Designing a nanobody against a bacterial N-acetyltransferase

The surface this nanobody covers is a stretch of the enzyme's beta strands, together with neighbouring loops and part of a helix. It mixes hydrophobic side chains with polar and charged ones. The target is a bacterial N-acetyltransferase, possibly a single domain of the full protein.

Target sequence: MPYPIHHQEEDSKGAFYVEKLGQRIAEMTYSRTNASMIIIDHTDVDESLRGEGVGRQLLDALVAWARSSGTKVLPLCPFAKAQFGKDASIRDVLV

Starting nanobody: QVQLVESGGGLVQAGGSLRLSCAASGRTDSFDSVGWFRQAPGKEREFVAVVYFGGGEIDYAHSVKGRFTISRDNAKNTVYLQMNSLKPEDTAVYYCAVAVGEFLHNYGSYWGQGTQVTVSS

Backbone model:
């Protein structure tokens, strides 16, 4: 079952995240380097969610947002870097 | 506490070379990647180069490919940017940034304070 994914950005830092019972149980965090560029710096998925593809769901939401906002993405975190390496269809947002 | 200190900036004539250092302390065994960025007067900060620690992959901005080389020395916890064939448009403050993937809620990105590079014609 897909989880509702939330997006928040404040003071040049942001995240895409999933909540359960009011607590973040997974997130993909980024820092904004300028109006059109971000760096993805970490992906954290609670161990109870392992194998459910939540990390990729977070990335897909980030990519969709980057496309619609004209934002370029530099993946500094290993999970995001690996996903871009496996899937050419999302490389259009790469710096 | 992660700290990054850039050094090696200065004044150099066009065509010259400089080597920048990004010296790191704190949780250096948890670094995922280190990147170099720059910000010229009146412009936005831009990507220059990145090295990923897990696989050693390296990537460069198009404007610096063939002229700049990123490298690292794990024994010194330092990442370098060798800048050759410098041009006046390379004039900027250069920053390093690190992505850190440690568990205990101390993850994210950290930035140094920058080092000035000025390339005179």
């Amino acid at each position: 079952m897909p989880y509702p994914i939330h997006h928040q950005e404040e003071d040049s830092k942001g995240a895409f995240y999933v909540e359960k019972l009011g607590q973040r149980i997974a997130e993909m965090t980024y820092s904004r380097t300028n109006a059109s560029m971000i760096i993805i710096d970490h992906t954290d998925v609670d161990e109870s969610l392992r194998g459910e593809g939540v990390g990729r769901q977070l990335l897909d939401a980030l990519v969709a947002w980057a496309r619609s906002s004209g934002t370029k993405v530099l993946p500094l975190c290993p999970f995001a870097k690996a996903q871009f390496g496996k899937d050419a269809s999302i490389r259009d947002v790469l710096v | 506490q992660v700290q990054l200190v850039e050094s090696g900036g200065g004044l150099v004539q066009a065509g010259g070379s400089l080597r920048l250092s990004c010296a790191a302390s704190g949780r250096t065994d948890s670094f995922d990647s280190v990147g170099w960025f720059r910000q010229a007067p009146g412009k936005e900060r831009e990507f220059v180069a990145v090295v990923y620690f897990g696989g050693g992959e390296i990537d460069y901005a198009h404007s610096v490919k063939g002229r700049f080389t990123i490298s690292r020395d794990n024994a010194k916890n330092t990442v370098y940017l060798q800048m050759n064939s410098l041009k006046p448009e390379d004039t900027a403050v250069y920053y390093c940034a690190v992505a850190v993937g440690e568990f205990l809620h101390n993850y994210g990105s950290y930035w140094g304070q920058g080092t000035q590079v000025t390339v005179s014609s």

Residues are numbered sequentially along each chain, without an antibody numbering scheme. Every structure here is computed, and each mutation's effect is inferred from the predicted interface, with nothing measured.

In the starting model, the binder's framework residues F37 and F47 rest on a hydrophobic patch formed by the target's M37, I39, L74 and V95. The binder's CDR1 meets target residues L76 and P78, its CDR2 meets P75, L76 and K81, and its CDR3 lies over S31, D41, H42 and L76. Each variant is made from the working design, the best one so far, and compared with it. All mutations are in the binder.

True or false: Y107F strengthens predicted binding to the target. False; it gets much weaker. Y107, in CDR3, packs against the target's H42, and with phenylalanine there the binder has no reliable placement. Only a hydroxyl is removed, so that group may matter, although the starting contacts show no hydrogen bond from it to the target.

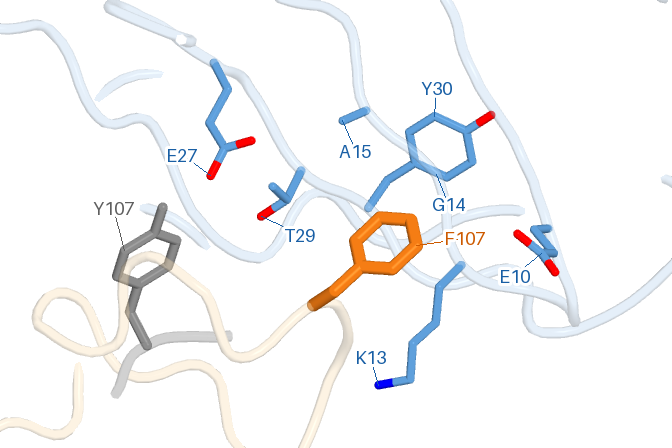
Y107F laid onto the earlier design's pose near target residues E27, T29 and Y30, with the old side chain gray, the new one orange and the target's residues blue. In every panel, a dashed line is a polar contact in that particular model; the text goes by what most predictions agree on, which may be fewer bonds.

What is D32Y/Y107F likely to do to binding? Likely diminish it. This adds a change in CDR1, where the small acid D32 rests on the target's P78. Aromatic rings often sit well against proline, and the loss is milder than with Y107F alone. The pose remains uncertain, however, so no new contact can be credited.

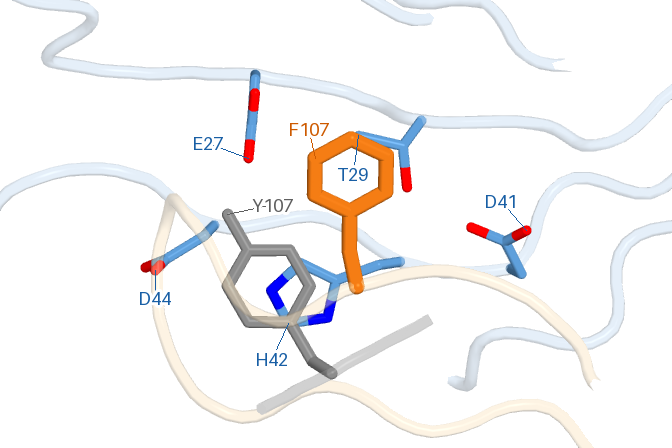
Y107F in this double variant, with target residues D41, H42 and D44 among those shown.

Would you expect S33A/Y107F to help this binder engage the target? No, it should hinder engagement severely. S33, in CDR1, touches the target's L76 and hydrogen-bonds to its backbone, a bond that an alanine side chain cannot make. The modelled complex is unreliable, but Y107F does that by itself, so this says little about S33A.

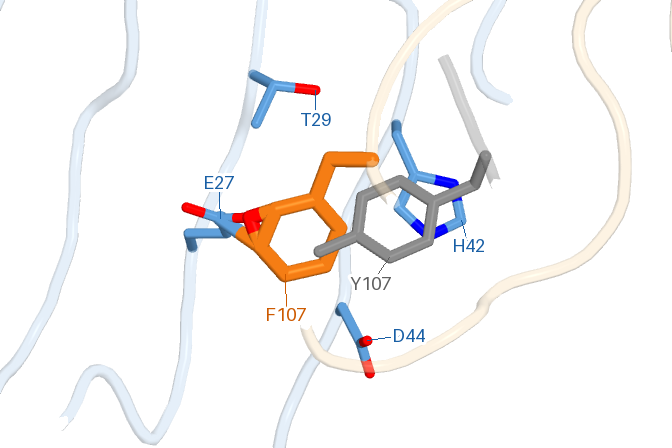
Y107F in the variant that also carries S33A, near target residues E27, T29, H42 and D44.

Does N106S bring about stronger predicted binding than the working design has? No, binding weakens sharply, and the pose becomes doubtful. N106, in CDR3, has no consistent contact with the target, so the interface offers no explanation. The asparagine may help shape its own loop.

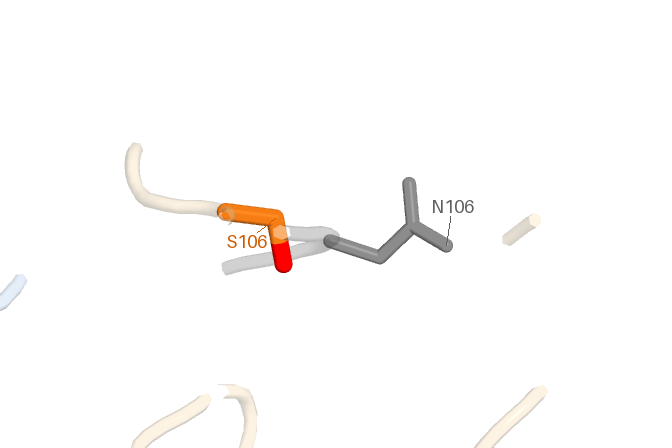
N106S, with no target residue close enough to be drawn.

Is predicted binding gained or reduced with D32Y/A99L? Reduced. Both larger side chains keep their old partners: Y32 rests on the target's P78, and L99, in CDR3, on D41 and L76. The binder shifts, though. Its Y52 loses both the packing and the backbone hydrogen bond at target P75, and its S109 loses the hydrogen bond to target S31. The added bulk seems to be accommodated at the expense of contacts elsewhere.

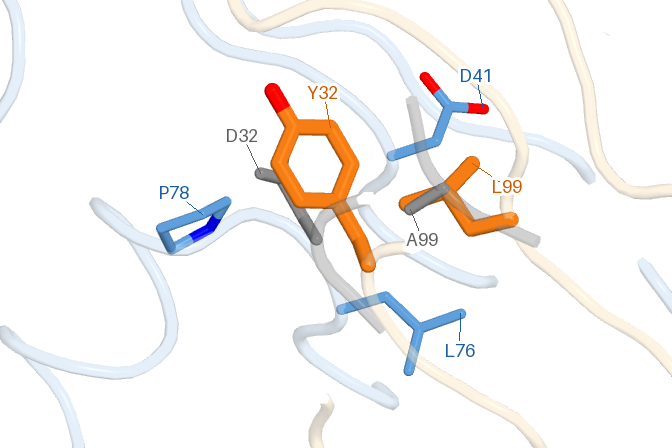
A99L and D32Y beside target residues D41, L76 and P78.

True or false: Y52T/S109L improves binding in the model. False; it becomes far weaker, with no dependable pose. Y52, in CDR2, hydrogen-bonds to the backbone of target P75 and packs against P75, L76 and K81, a reach that threonine lacks. S109, in CDR3, hydrogen-bonds to target S31 and D41, which a leucine side chain cannot do. With both sites changed together, the loss cannot be assigned to either.

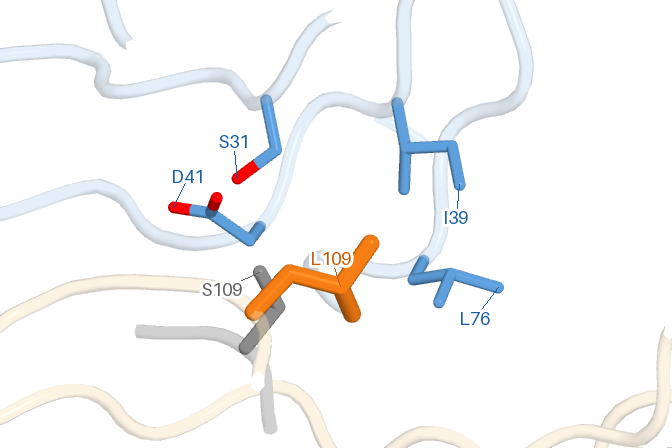
S109L in this double variant, among target residues S31, I39, D41 and L76.

What is A99L alone likely to do to binding? Likely diminish it greatly. The small A99 sits against the target's D41 and L76, and with leucine in its place the model cannot settle on an arrangement. The drop is larger than when D32Y accompanied it. In these surroundings, the longer side chain may be hard to fit.

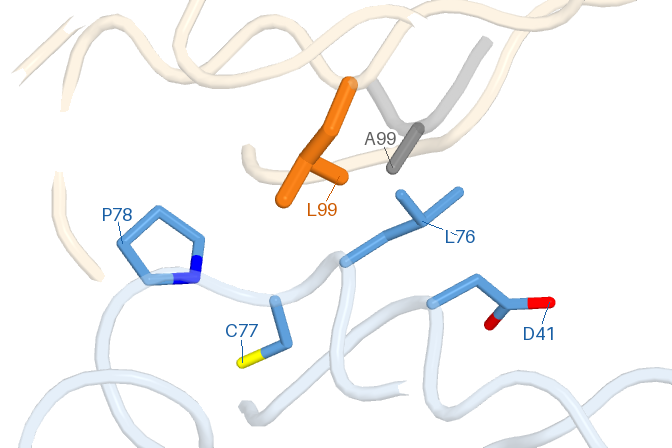
A99L next to target residues D41, L76, C77 and P78.

Would you expect G101D/S109G to help the binder engage? No, engagement should suffer badly, and the predicted placement is unsure. In CDR3, G101 only grazes the target's H42, and aspartate puts a negative charge near a surface that already carries D41. Glycine at 109 gives up serine's hydrogen bonds to target S31 and D41 and offers no packing in return. Either change could be responsible.

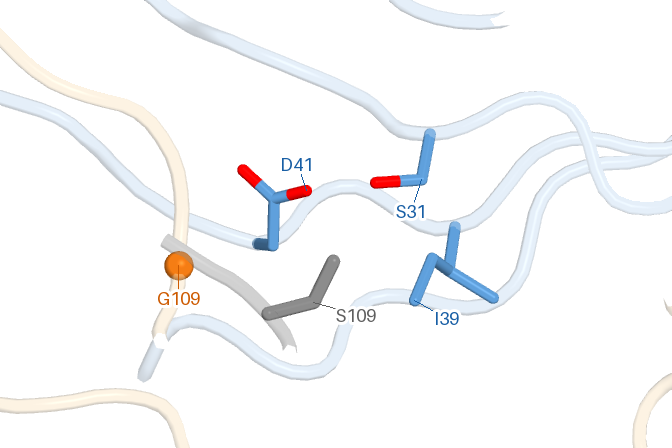
S109G in this double variant, facing target residues S31, I39 and D41.

Does S33A/S109L bring about stronger predicted binding than the working design has? Yes, stronger binding results, and this variant becomes the working design. A33 still touches the target's L76 but gives up the backbone hydrogen bond. L109 trades serine's hydrogen bonds for packing across target S31, I39 and D41. Nearby, the binder's W111 moves its contact from target T33 to I39, and its R45 picks up T33. Packing is lost between binder Y52 and target P75, and between binder A99 and target D41.

Covering the hydrophobic I39 plausibly repays the lost hydrogen bonds, since exposed polar groups can bond to water instead. Neither mutation has been tested alone, so the credit belongs to the pair. Both appeared earlier in losing combinations, which shows how a partner mutation can obscure a result.

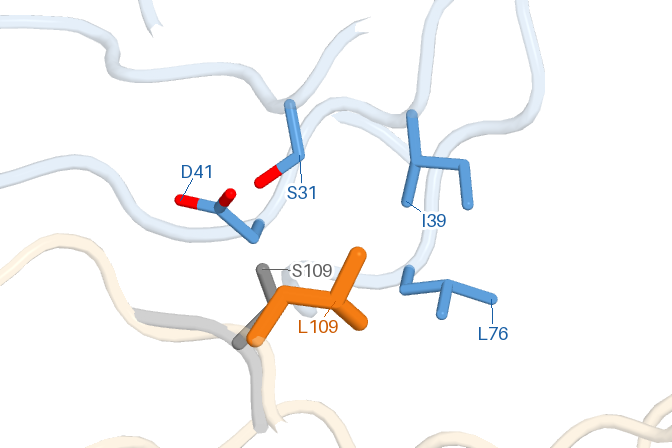
S109L in the variant that also carries S33A, with target residues S31, I39, D41 and L76.

Is predicted binding gained or reduced with E57Y/F103W? Reduced, and by a wide margin. E57, in CDR2, forms a salt bridge with the target's K81, which neutral tyrosine cannot keep. F103, in CDR3, just brushes target H42, and tryptophan adds bulk there. No trustworthy pose emerges. The missing charge pair is a plausible cause, but the two mutations are not separated.

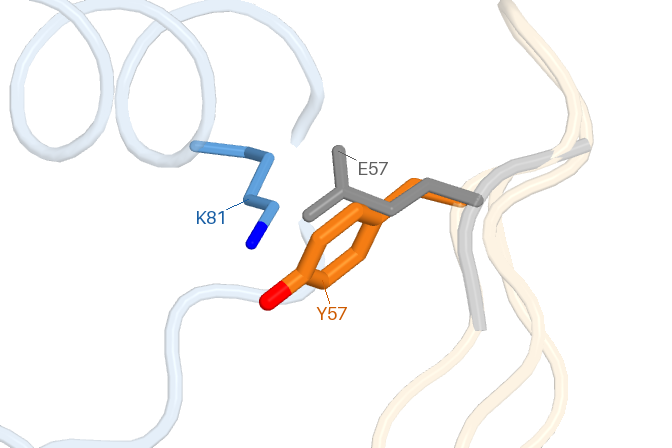
E57Y laid onto the earlier design's pose, beside target residue K81.

True or false: Y52K strengthens modelled binding. False; it falls steeply, and the binder's position becomes uncertain. In the working design, Y52 hydrogen-bonds to the backbone of target P75 and packs on L76 and K81. Lysine is long, but it lacks the flat ring and would bring a positive charge close to the target's own K81.

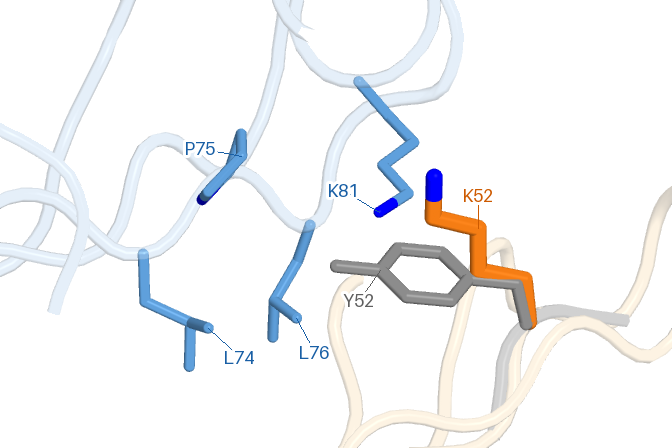
Y52K laid onto the earlier design's pose, near target residues L74, P75, L76 and K81.

What is Y52N likely to do to binding? Likely weaken it a great deal, again leaving no secure pose. Asparagine is neutral and can donate a hydrogen bond, but it is probably too short to reach the target's P75 backbone while covering L76 and K81. Charge repulsion therefore cannot be the whole story at this position.

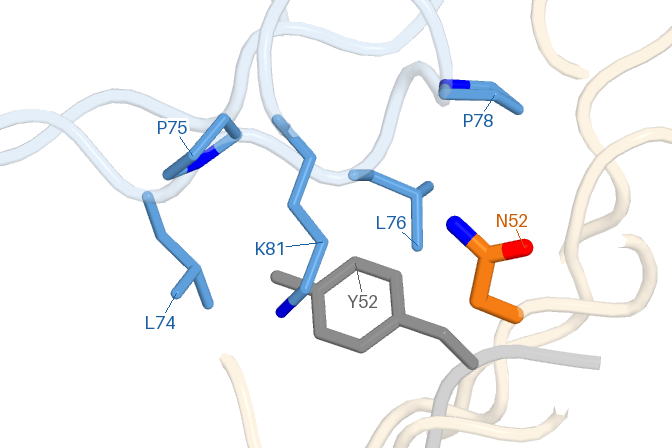
Y52N with target residues L74, P75, L76, P78 and K81.

Would you expect Y52Q/E57F to help the binder engage? No, it should be a major hindrance, and the model finds no convincing complex. Glutamine reaches farther than asparagine but still has no ring to lay against target L76 and K81, while phenylalanine removes the salt bridge to K81. Both CDR2 contacts with that lysine change at once, so their shares of the loss are unknown.

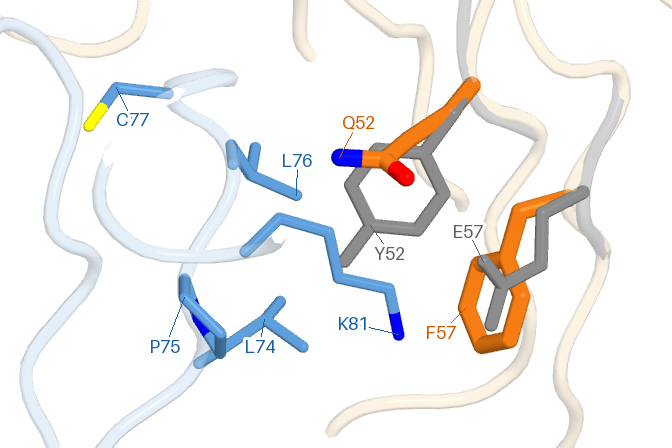
Y52Q and E57F laid onto the earlier design's pose, near target residues P75, L76 and K81.

Does L109Y bring about stronger predicted binding than the working design has? No, binding weakens markedly, and the pose is no longer dependable. L109 fits against the target's S31, I39 and D41. Tyrosine is longer and more rigid, and may simply not fit the space that leucine fills.

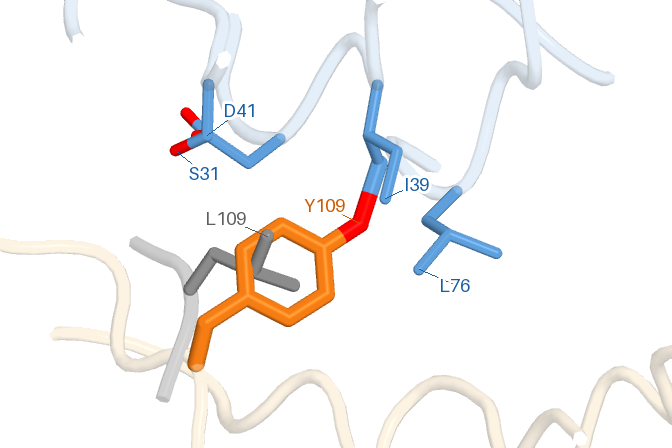
L109Y facing target residues S31, I39, D41 and L76.

Is predicted binding gained or reduced with Y52T alone? Heavily reduced, with the binder's placement in doubt. Like the other replacements at this position, threonine lacks the ring that presumably lets tyrosine cover target L76 and K81 while holding a hydroxyl to the P75 backbone. This mutation may well have been enough to cause the earlier loss with Y52T/S109L.

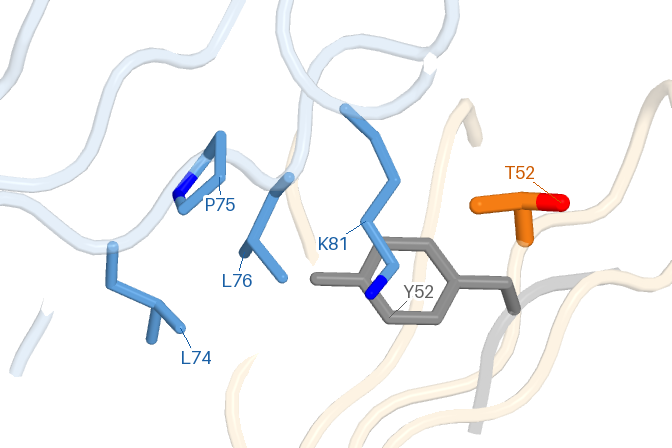
Y52T near target residues L74, P75, L76 and K81.

True or false: L109V strengthens predicted binding. False; it gets weaker. Valine keeps the contact with the target's I39 but no longer reaches S31 or D41. Taken with the tyrosine result, this suggests that size and shape matter at 109, and that hydrophobic character alone is not enough.

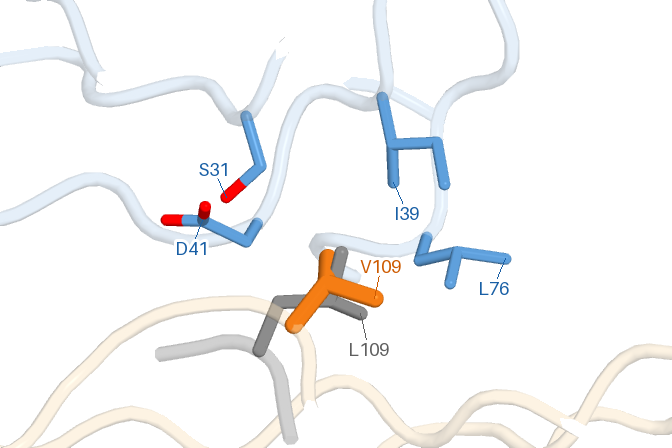
L109V beside target residues S31, I39, D41 and L76.

What is A99L likely to do to binding now that A33 and L109 are present? Likely enhance it, and it joins the working design. Here A99 touches only the target's L76, whereas L99 packs against D41, L76 and C77. The binder's L109 gives up its own contact with D41.

The same mutation caused a large predicted loss in the starting design, so its value depends on the rest of the binder. One reading is that S33A/S109L opens some room, as the lost contact between A99 and target D41 suggests, and leucine then fills it.

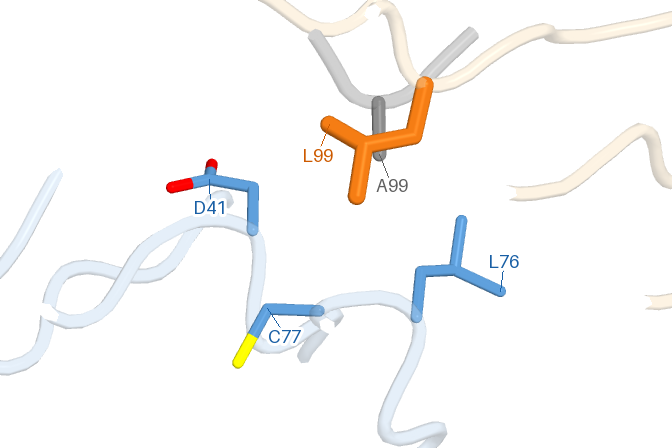
A99L among target residues D41, L76 and C77.

Would you expect D32M to help the binder engage? No, it should hinder engagement, and the working design stays as it is. Methionine rests on the target's P78 just as aspartate does. The binder's F37 gains target M37 and its W111 gains T33, but A33 loses L76, L99 loses C77 and R45 loses T33. The longer side chain seems to unsettle the packing around the target's L76 and C77 without finding a new partner of its own.

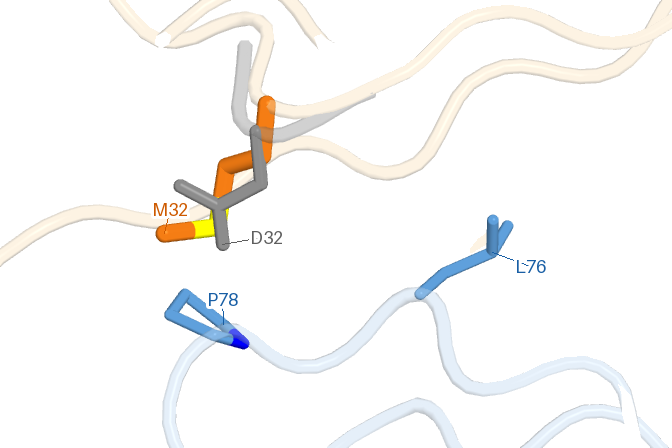
D32M next to target residues L76 and P78.

The best design overall carries S33A/A99L/S109L. It is predicted to bind far better than the starting nanobody, and its interface is modelled with confidence.

Final sequence: QVQLVESGGGLVQAGGSLRLSCAASGRTDSFDAVGWFRQAPGKEREFVAVVYFGGGEIDYAHSVKGRFTISRDNAKNTVYLQMNSLKPEDTAVYYCAVLVGEFLHNYGLYWGQGTQVTVSS

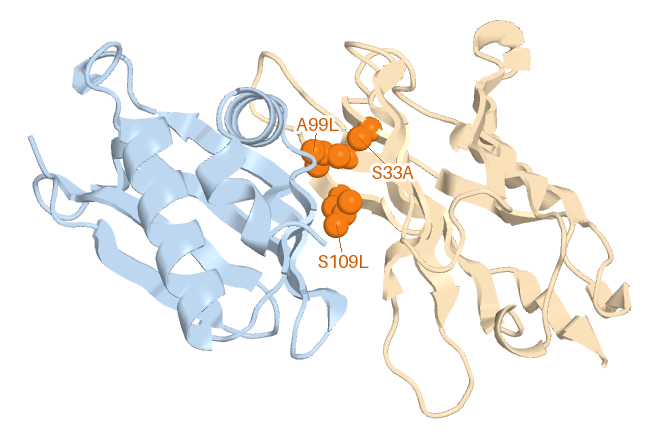
The whole final complex, with the target pale blue, the binder pale orange and the side chains that differ from the start as orange spheres.

What does this target want from a binder? The predictions favor close hydrophobic packing over its strands and the adjoining loop. Leucine at binder position 109 covers target I39 alongside W111, and leucine at 99 reaches target D41, L76 and C77. Alanine at 33 sits against target L76. These three are best kept together, since A99L helps only once the other two are in place. The framework's F37 and F47 cover the target's M37, I39, L74 and V95, while E44 and R45 meet T33, N34 and A35, though none of these framework residues was varied.

Around that core, the predictions favor tyrosine at binder position 52, for its packing and its hydrogen bond to the target's P75 backbone. They also support keeping acidic side chains near target K81, which forms salt bridges with the binder's E57 and D59 in the final model, although E57 was only changed in pairs and D59 never. Y107 against target H42, its neighbour N106, and D32 against target P78 are all worth retaining. The changes the predictions discourage are a non-aromatic residue at 52, valine or tyrosine in place of L109, methionine at 32, serine at 106 and removal of the hydroxyl at 107.